# Varying a nanobody against a YrdC-like protein

A surface crowded with lysine and arginine poses an awkward problem for a binder. These side chains are positively charged, flexible and well hydrated, so any contact must repay the cost of holding them still and displacing their water. The target here, a YrdC-like domain-containing protein from Porphyromonadaceae, presented such a surface beside a nonpolar patch on its strands.

Target sequence: MIIKIYPDNPNRRELERAVSALRDGKVIIYPTEVGYAYGCDALQNRSVERICELKGVDPRRKNLSIMCSDMSMAAEYCRIDNEAFRYMKDNHMQKYTFVLPAGSSLPKVFKNRKQVGIRLALHPLTRLLAESLGSPLLTGSLPLDPETPEYASDPELIEERYGLTVEMVLDGGIIPFEQTTVVDCTVSPYTILREGGSKP

Starting nanobody (VHH) sequence: QLQLVESGGGLVQAGGSMRLSCAASGSVSGYLTGWHRQAPGKQRELVAAIDDDGTSYDDSVKGRFTISRDNTKNTVYLQMNSLKVEDTAVYYCARDSDPWSDHFYWGQGTQVTVSS

All structures and binding outcomes described here were computed, and none was measured. Residues are numbered sequentially along each chain rather than by an antibody scheme.

In the starting model, the binder's CDR2 loop faced target Asp58, Arg61 and Arg113. Its CDR3 loop ran along target Lys62 and Asn63 and set its own Trp100 against the nonpolar patch. Each mutant was made from, and compared with, the best design so far, called the incumbent.

1. Changing aspartate 51 to asparagine and aspartate 53 to glycine, both in the binder's CDR2, improved predicted binding. Both aspartates had formed salt bridges with target Arg113, and Asp51 also with target Arg61. In their place, Asn51 lay against Arg61 and hydrogen-bonded to its side chain and backbone, while the Gly53 backbone bonded to the same arginine. Binder Pro99 also gained a backbone hydrogen bond to target Lys62. A close fit around Arg61 may have been worth more than the charge pairs. This mutant became the incumbent.

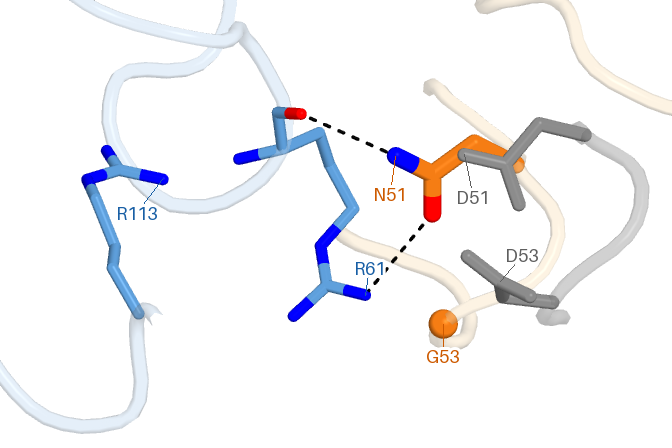
Aspartate 51 to asparagine and aspartate 53 to glycine, with old side chains in gray, new in orange, and target Arg61 and Arg113 in blue. Throughout, dashed lines are the polar contacts of just the one model drawn; the discussion ignores those that don't recur across predictions.

2. With serine 56 changed to asparagine in CDR2 and serine 101 to alanine in CDR3, computed binding went down sharply. Ser56 had hydrogen-bonded to target Asp58 and Arg61, and Ser101 to target Gln179 and, through its backbone, Lys62. The mutant could not be placed reliably on the target, so its contacts were unknown. Extra bulk at 56, the missing hydroxyl at 101, or both could have been responsible. Neither change was kept.

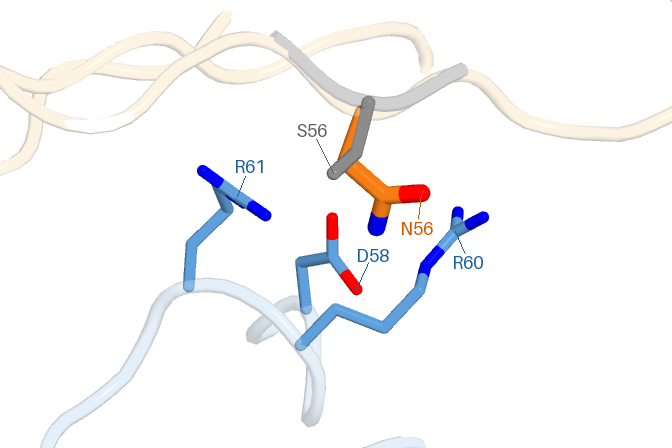
Serine 56 to asparagine, overlaid on the incumbent's pose, with target Asp58, Arg60 and Arg61.

3. Returning asparagine 51 to aspartate, with Gly53 still in place, was predicted to weaken binding. The salt bridges to target Arg61 and Arg113 came back, but the hydrogen bond to the Arg61 backbone disappeared, as did the one between binder Pro99 and target Lys62. This mutant isolated position 51, and Asn51 stayed. An amide can donate a hydrogen bond to a backbone carbonyl whereas a carboxylate cannot, which may explain why the neutral residue did better beside arginines.

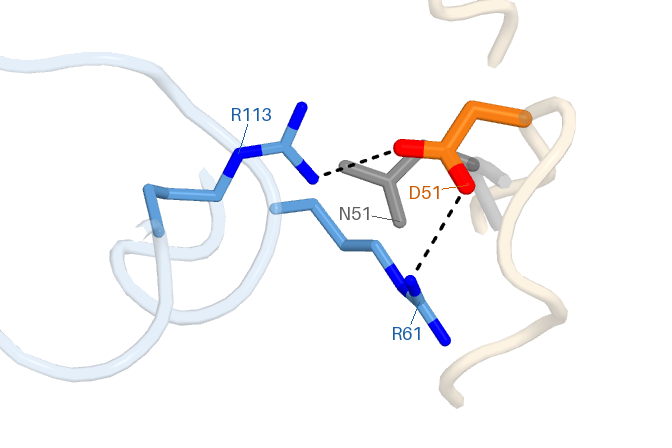
Asparagine 51 to aspartate, with target Arg61 and Arg113.

4. Predicted affinity decreased greatly on changing alanine 49 to aspartate in CDR2 and aspartate 98 to tyrosine in CDR3. Ala49 had only grazed target Asp58 and Arg61, whereas Asp98 had formed a salt bridge with target Arg194. No dependable model of the complex emerged. Tyrosine could not supply that charge pair, and an acid at 49 may have been repelled by target Asp58. The incumbent stood.

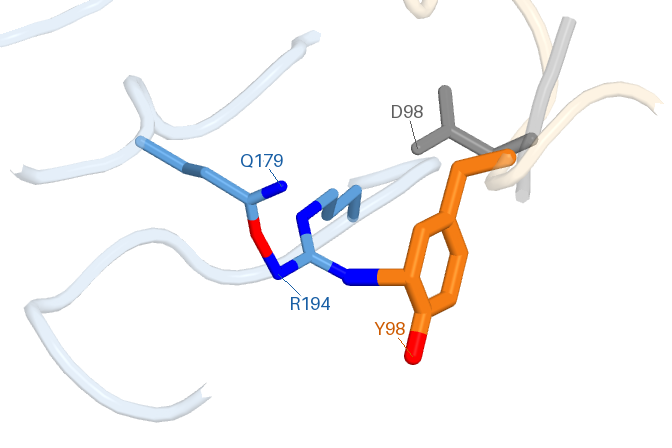
Aspartate 98 to tyrosine, with target Gln179 and Arg194.

5. Changing glycine 54 to glutamine in CDR2 greatly reduced predicted binding. Gly54 had made only marginal contact with target Arg61, and the mutant's placement was uncertain, so contacts did not explain the loss. Glycine can adopt backbone angles that are costly for other residues, and the loop may have needed that freedom. Gly54 was retained.

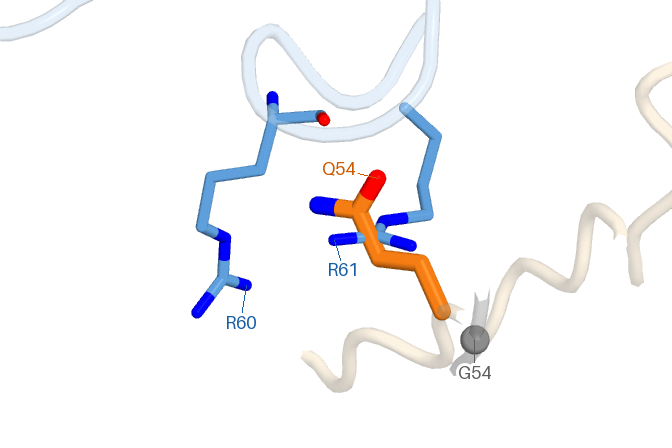
Glycine 54 to glutamine, overlaid on the incumbent's pose, with target Arg60 and Arg61.

6. Alanine 49 to valine in CDR2, combined with proline 99 to arginine in CDR3, sent computed binding far down. The Pro99 backbone had hydrogen-bonded to target Lys62 and Asn63, while Ala49 sat at the fringe of the interface. The mutant had no trustworthy pose and was dropped. Arginine may have loosened the loop or brought positive charge too near Lys62, though crowding by the branched valine could not be excluded.

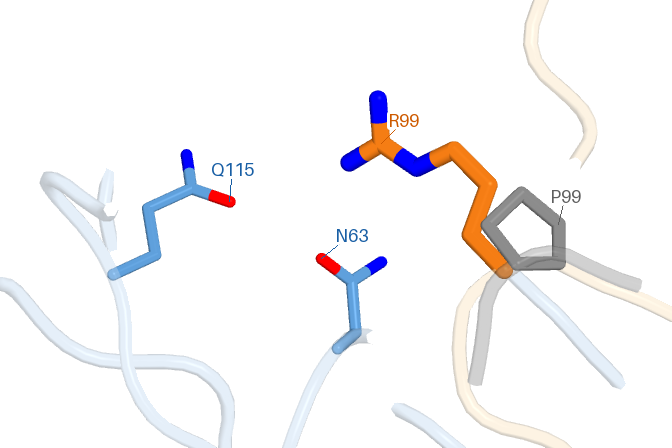
Proline 99 to arginine, with target Asn63 and Gln115.

7. The single change of asparagine 51 to serine was predicted to weaken binding severely. Asn51 had engaged both the backbone and the side chain of target Arg61, and no convincing arrangement was found without it. Serine is also neutral and polar, but it was probably too short to do both jobs. The incumbent kept its asparagine.

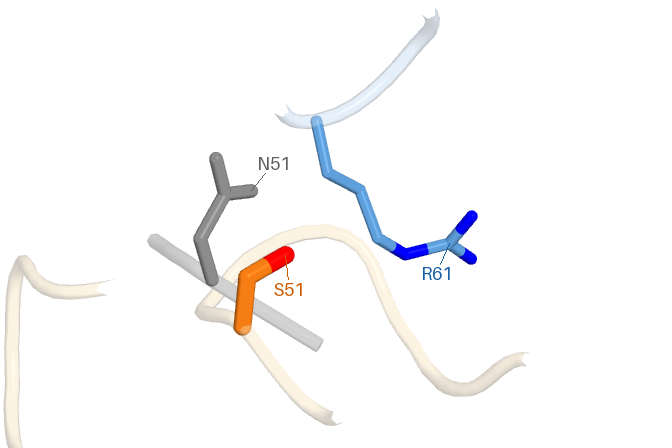
Asparagine 51 to serine, with target Arg61.

8. When asparagine 51 was changed to glutamate and serine 101 to arginine, predicted affinity decreased steeply. The changes removed the amide that held target Arg61 and the hydroxyl that bonded to target Gln179, and left the binding mode unresolved. Glutamate presumably shared aspartate's inability to donate a hydrogen bond, while arginine would have put a bulky cation near target Lys62. Their effects could not be separated, and both were discarded.

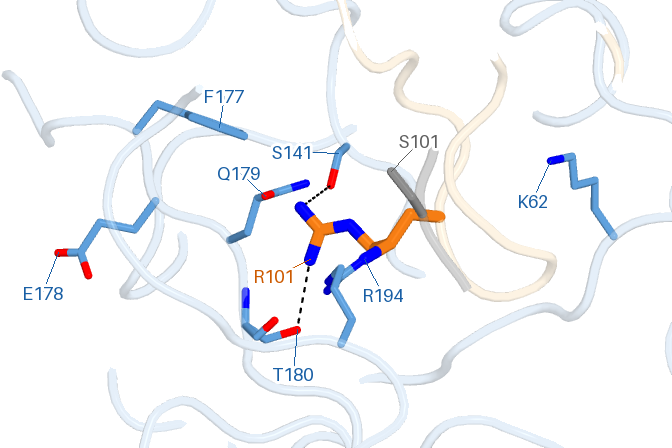
Serine 101 to arginine, with target residues including Lys62, Phe177, Gln179 and Arg194.

9. Changing tyrosine 57 to phenylalanine in CDR2 left predicted binding essentially unchanged. Tyr57 had merely brushed target Arg60, and Phe57 made no persistent contact with the target. The hydroxyl therefore seemed to contribute little. With nothing gained, the incumbent kept Tyr57.

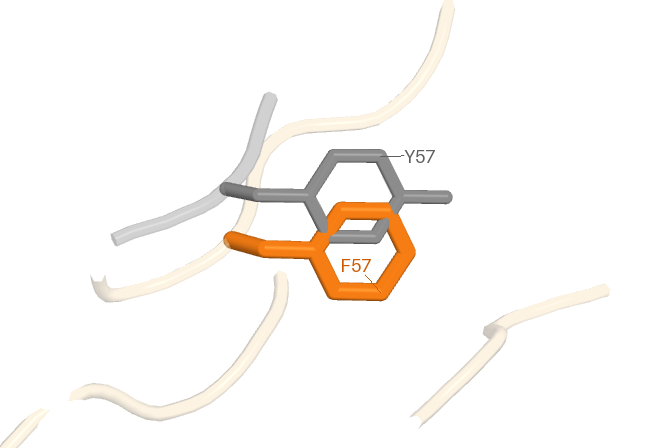
Tyrosine 57 to phenylalanine, with no target residue near enough to be drawn.

10. Computed binding went down with aspartate 98 changed to threonine in CDR3. Thr98 still rested against target Arg194, but the salt bridge was gone, and neighboring Pro99 lost its backbone hydrogen bonds to target Lys62 and Asn63. New packing between binder Ala49 and target Arg61 did not compensate. The charge pair may thus have helped to position the adjoining backbone as well. Asp98 stayed.

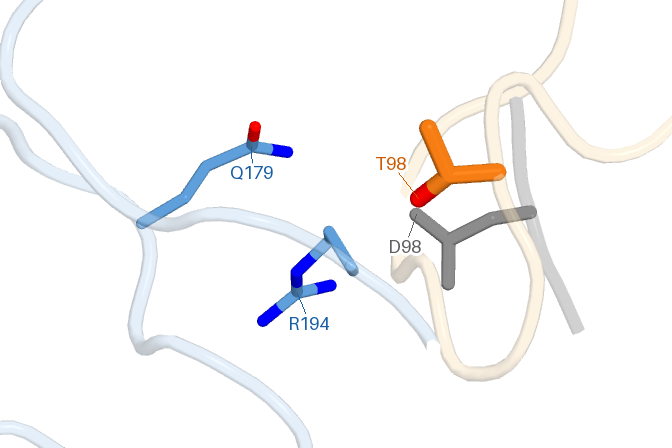
Aspartate 98 to threonine, with target Gln179 and Arg194.

11. A mutant pairing serine 56 to aspartate in CDR2 with tryptophan 100 to tyrosine in CDR3 had greatly reduced predicted binding. Trp100 had covered target Asn63, Val99, Gln115, Val116, Gly117 and Val182, and Ser56 had hydrogen-bonded to target Asp58 and Arg61. The new complex was too uncertain to read. The smaller ring may have covered the patch poorly, and Asp56 may have repelled target Asp58. Neither was carried forward.

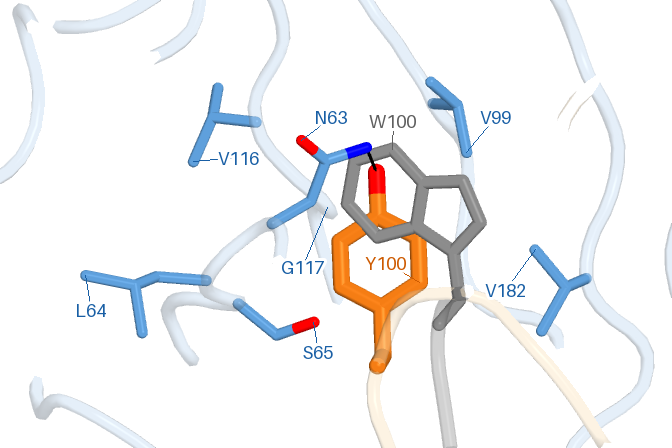
Tryptophan 100 to tyrosine, with target residues including Asn63, Val99, Val116 and Val182.

12. Together, glycine 53 to valine in CDR2 and aspartate 98 to glutamine in CDR3 were predicted to weaken binding greatly. The Gly53 backbone had bonded to target Arg61, and Asp98 had paired with target Arg194. No reliable pose showed what replaced them. Losing the charge probably hurt, as it appeared to with threonine, and valine may also have strained CDR2. The incumbent remained.

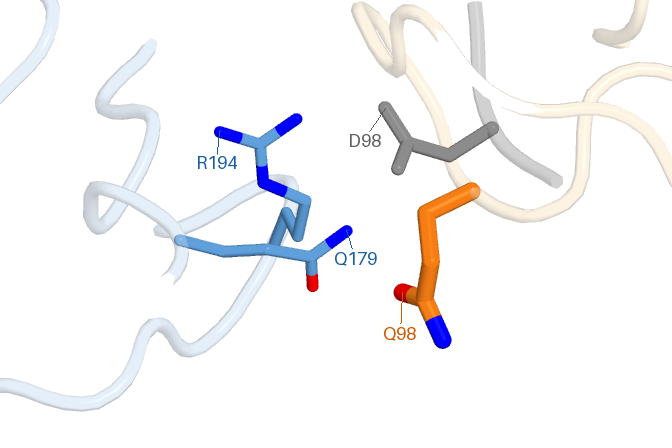
Aspartate 98 to glutamine, with target Gln179 and Arg194.

13. Glycine 54 to asparagine and tyrosine 57 to methionine, both in CDR2, brought a large decrease in predicted affinity. The original residues had only skimmed target Arg61 and Arg60, respectively, and the mutant could not be positioned with confidence, so contacts offered little explanation. The result fitted a structural need for glycine at 54, but losing the ring at 57, which phenylalanine had preserved, could also have mattered. Both changes were set aside.

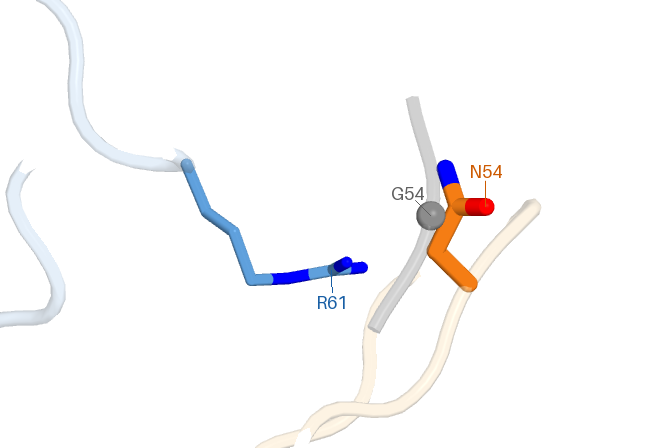
Glycine 54 to asparagine, with target Arg61.

14. With aspartate 96 changed to glutamate in CDR3, computed binding went up. Either acid formed a salt bridge with target Lys62. Elsewhere, binder Asp102 gained a salt bridge with target Lys55, while binder Pro99 lost its backbone bond to Lys62. Glutamate's extra methylene may have let the loop settle differently while keeping its charge pair. This mutant, carrying Asn51, Gly53 and Glu96, became the incumbent.

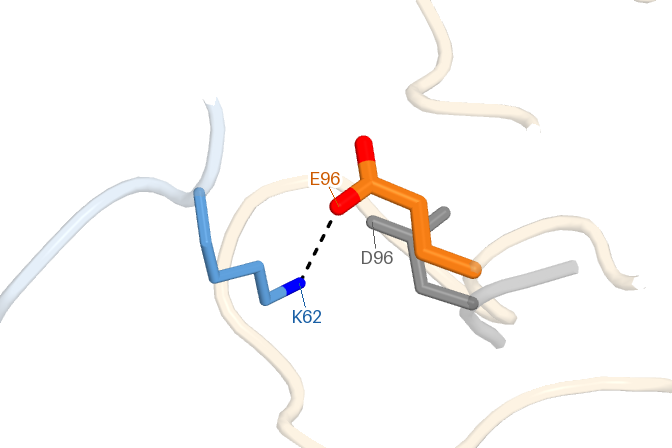
Aspartate 96 to glutamate, with target Lys62.

15. Changing serine 97 to glutamate in CDR3 increased predicted affinity. Ser97 had made no lasting contact with the target, whereas Glu97 formed a salt bridge with target Lys199. Binder His103 also gained a hydrogen bond to the backbone of target Leu142. The longer, charged side chain apparently reached a new partner without giving up an old one, and the change was kept.

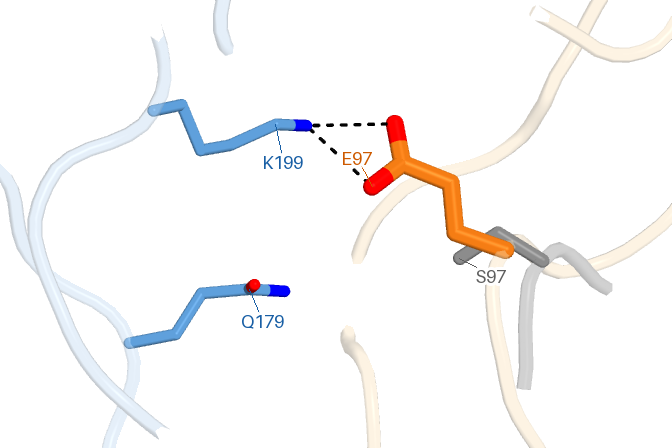
Serine 97 to glutamate, with target Gln179 and Lys199.

The best design overall was mutant 15, which differed from the start by Asn51, Gly53, Glu96 and Glu97. Its predicted binding was greatly improved over the start, although confidence in its modelled interface was moderate.

Final sequence: QLQLVESGGGLVQAGGSMRLSCAASGSVSGYLTGWHRQAPGKQRELVAAINDGGTSYDDSVKGRFTISRDNTKNTVYLQMNSLKVEDTAVYYCAREEDPWSDHFYWGQGTQVTVSS

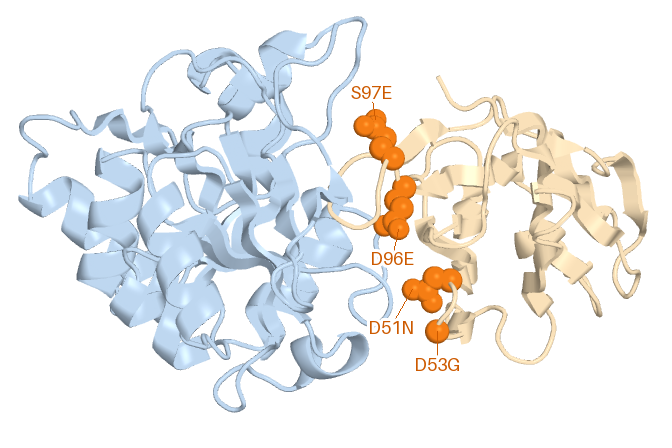
The whole final complex, with the target in pale blue, the binder in pale orange, and side chains that differ from the start as orange spheres.

In CDR2, the predictions favored compact, neutral residues that hydrogen-bonded around target Arg61: an amide at 51, glycine at 53, and serine at 56, which also reached target Asp58. Glycine was preferred at 54, probably for the shape of the loop. Single changes supported the choices at 51 and 54, whereas 53 and 56 were only altered alongside other positions.

In CDR3, the predictions favored acids with specific partners: binder Glu96 with target Lys62, Glu97 with Lys199, and Asp98 with Arg194. Next to them, Pro99 and Ser101 supplied backbone hydrogen bonds and the broad ring of Trp100 covered the nonpolar patch, although none of these was changed alone. Binder Asp102, His103 and Phe104 extended the interface but were never varied.

The predictions argued against replacing Asn51 with an acid or a serine, adding a side chain at 54, or removing the charge at 98. Less directly, they disfavored larger residues at 49 or 56, arginine at 99 or 101, and a smaller ring at 100. Even on this basic surface, the value of a negative charge depended on where it sat and which hydrogen bonds it displaced.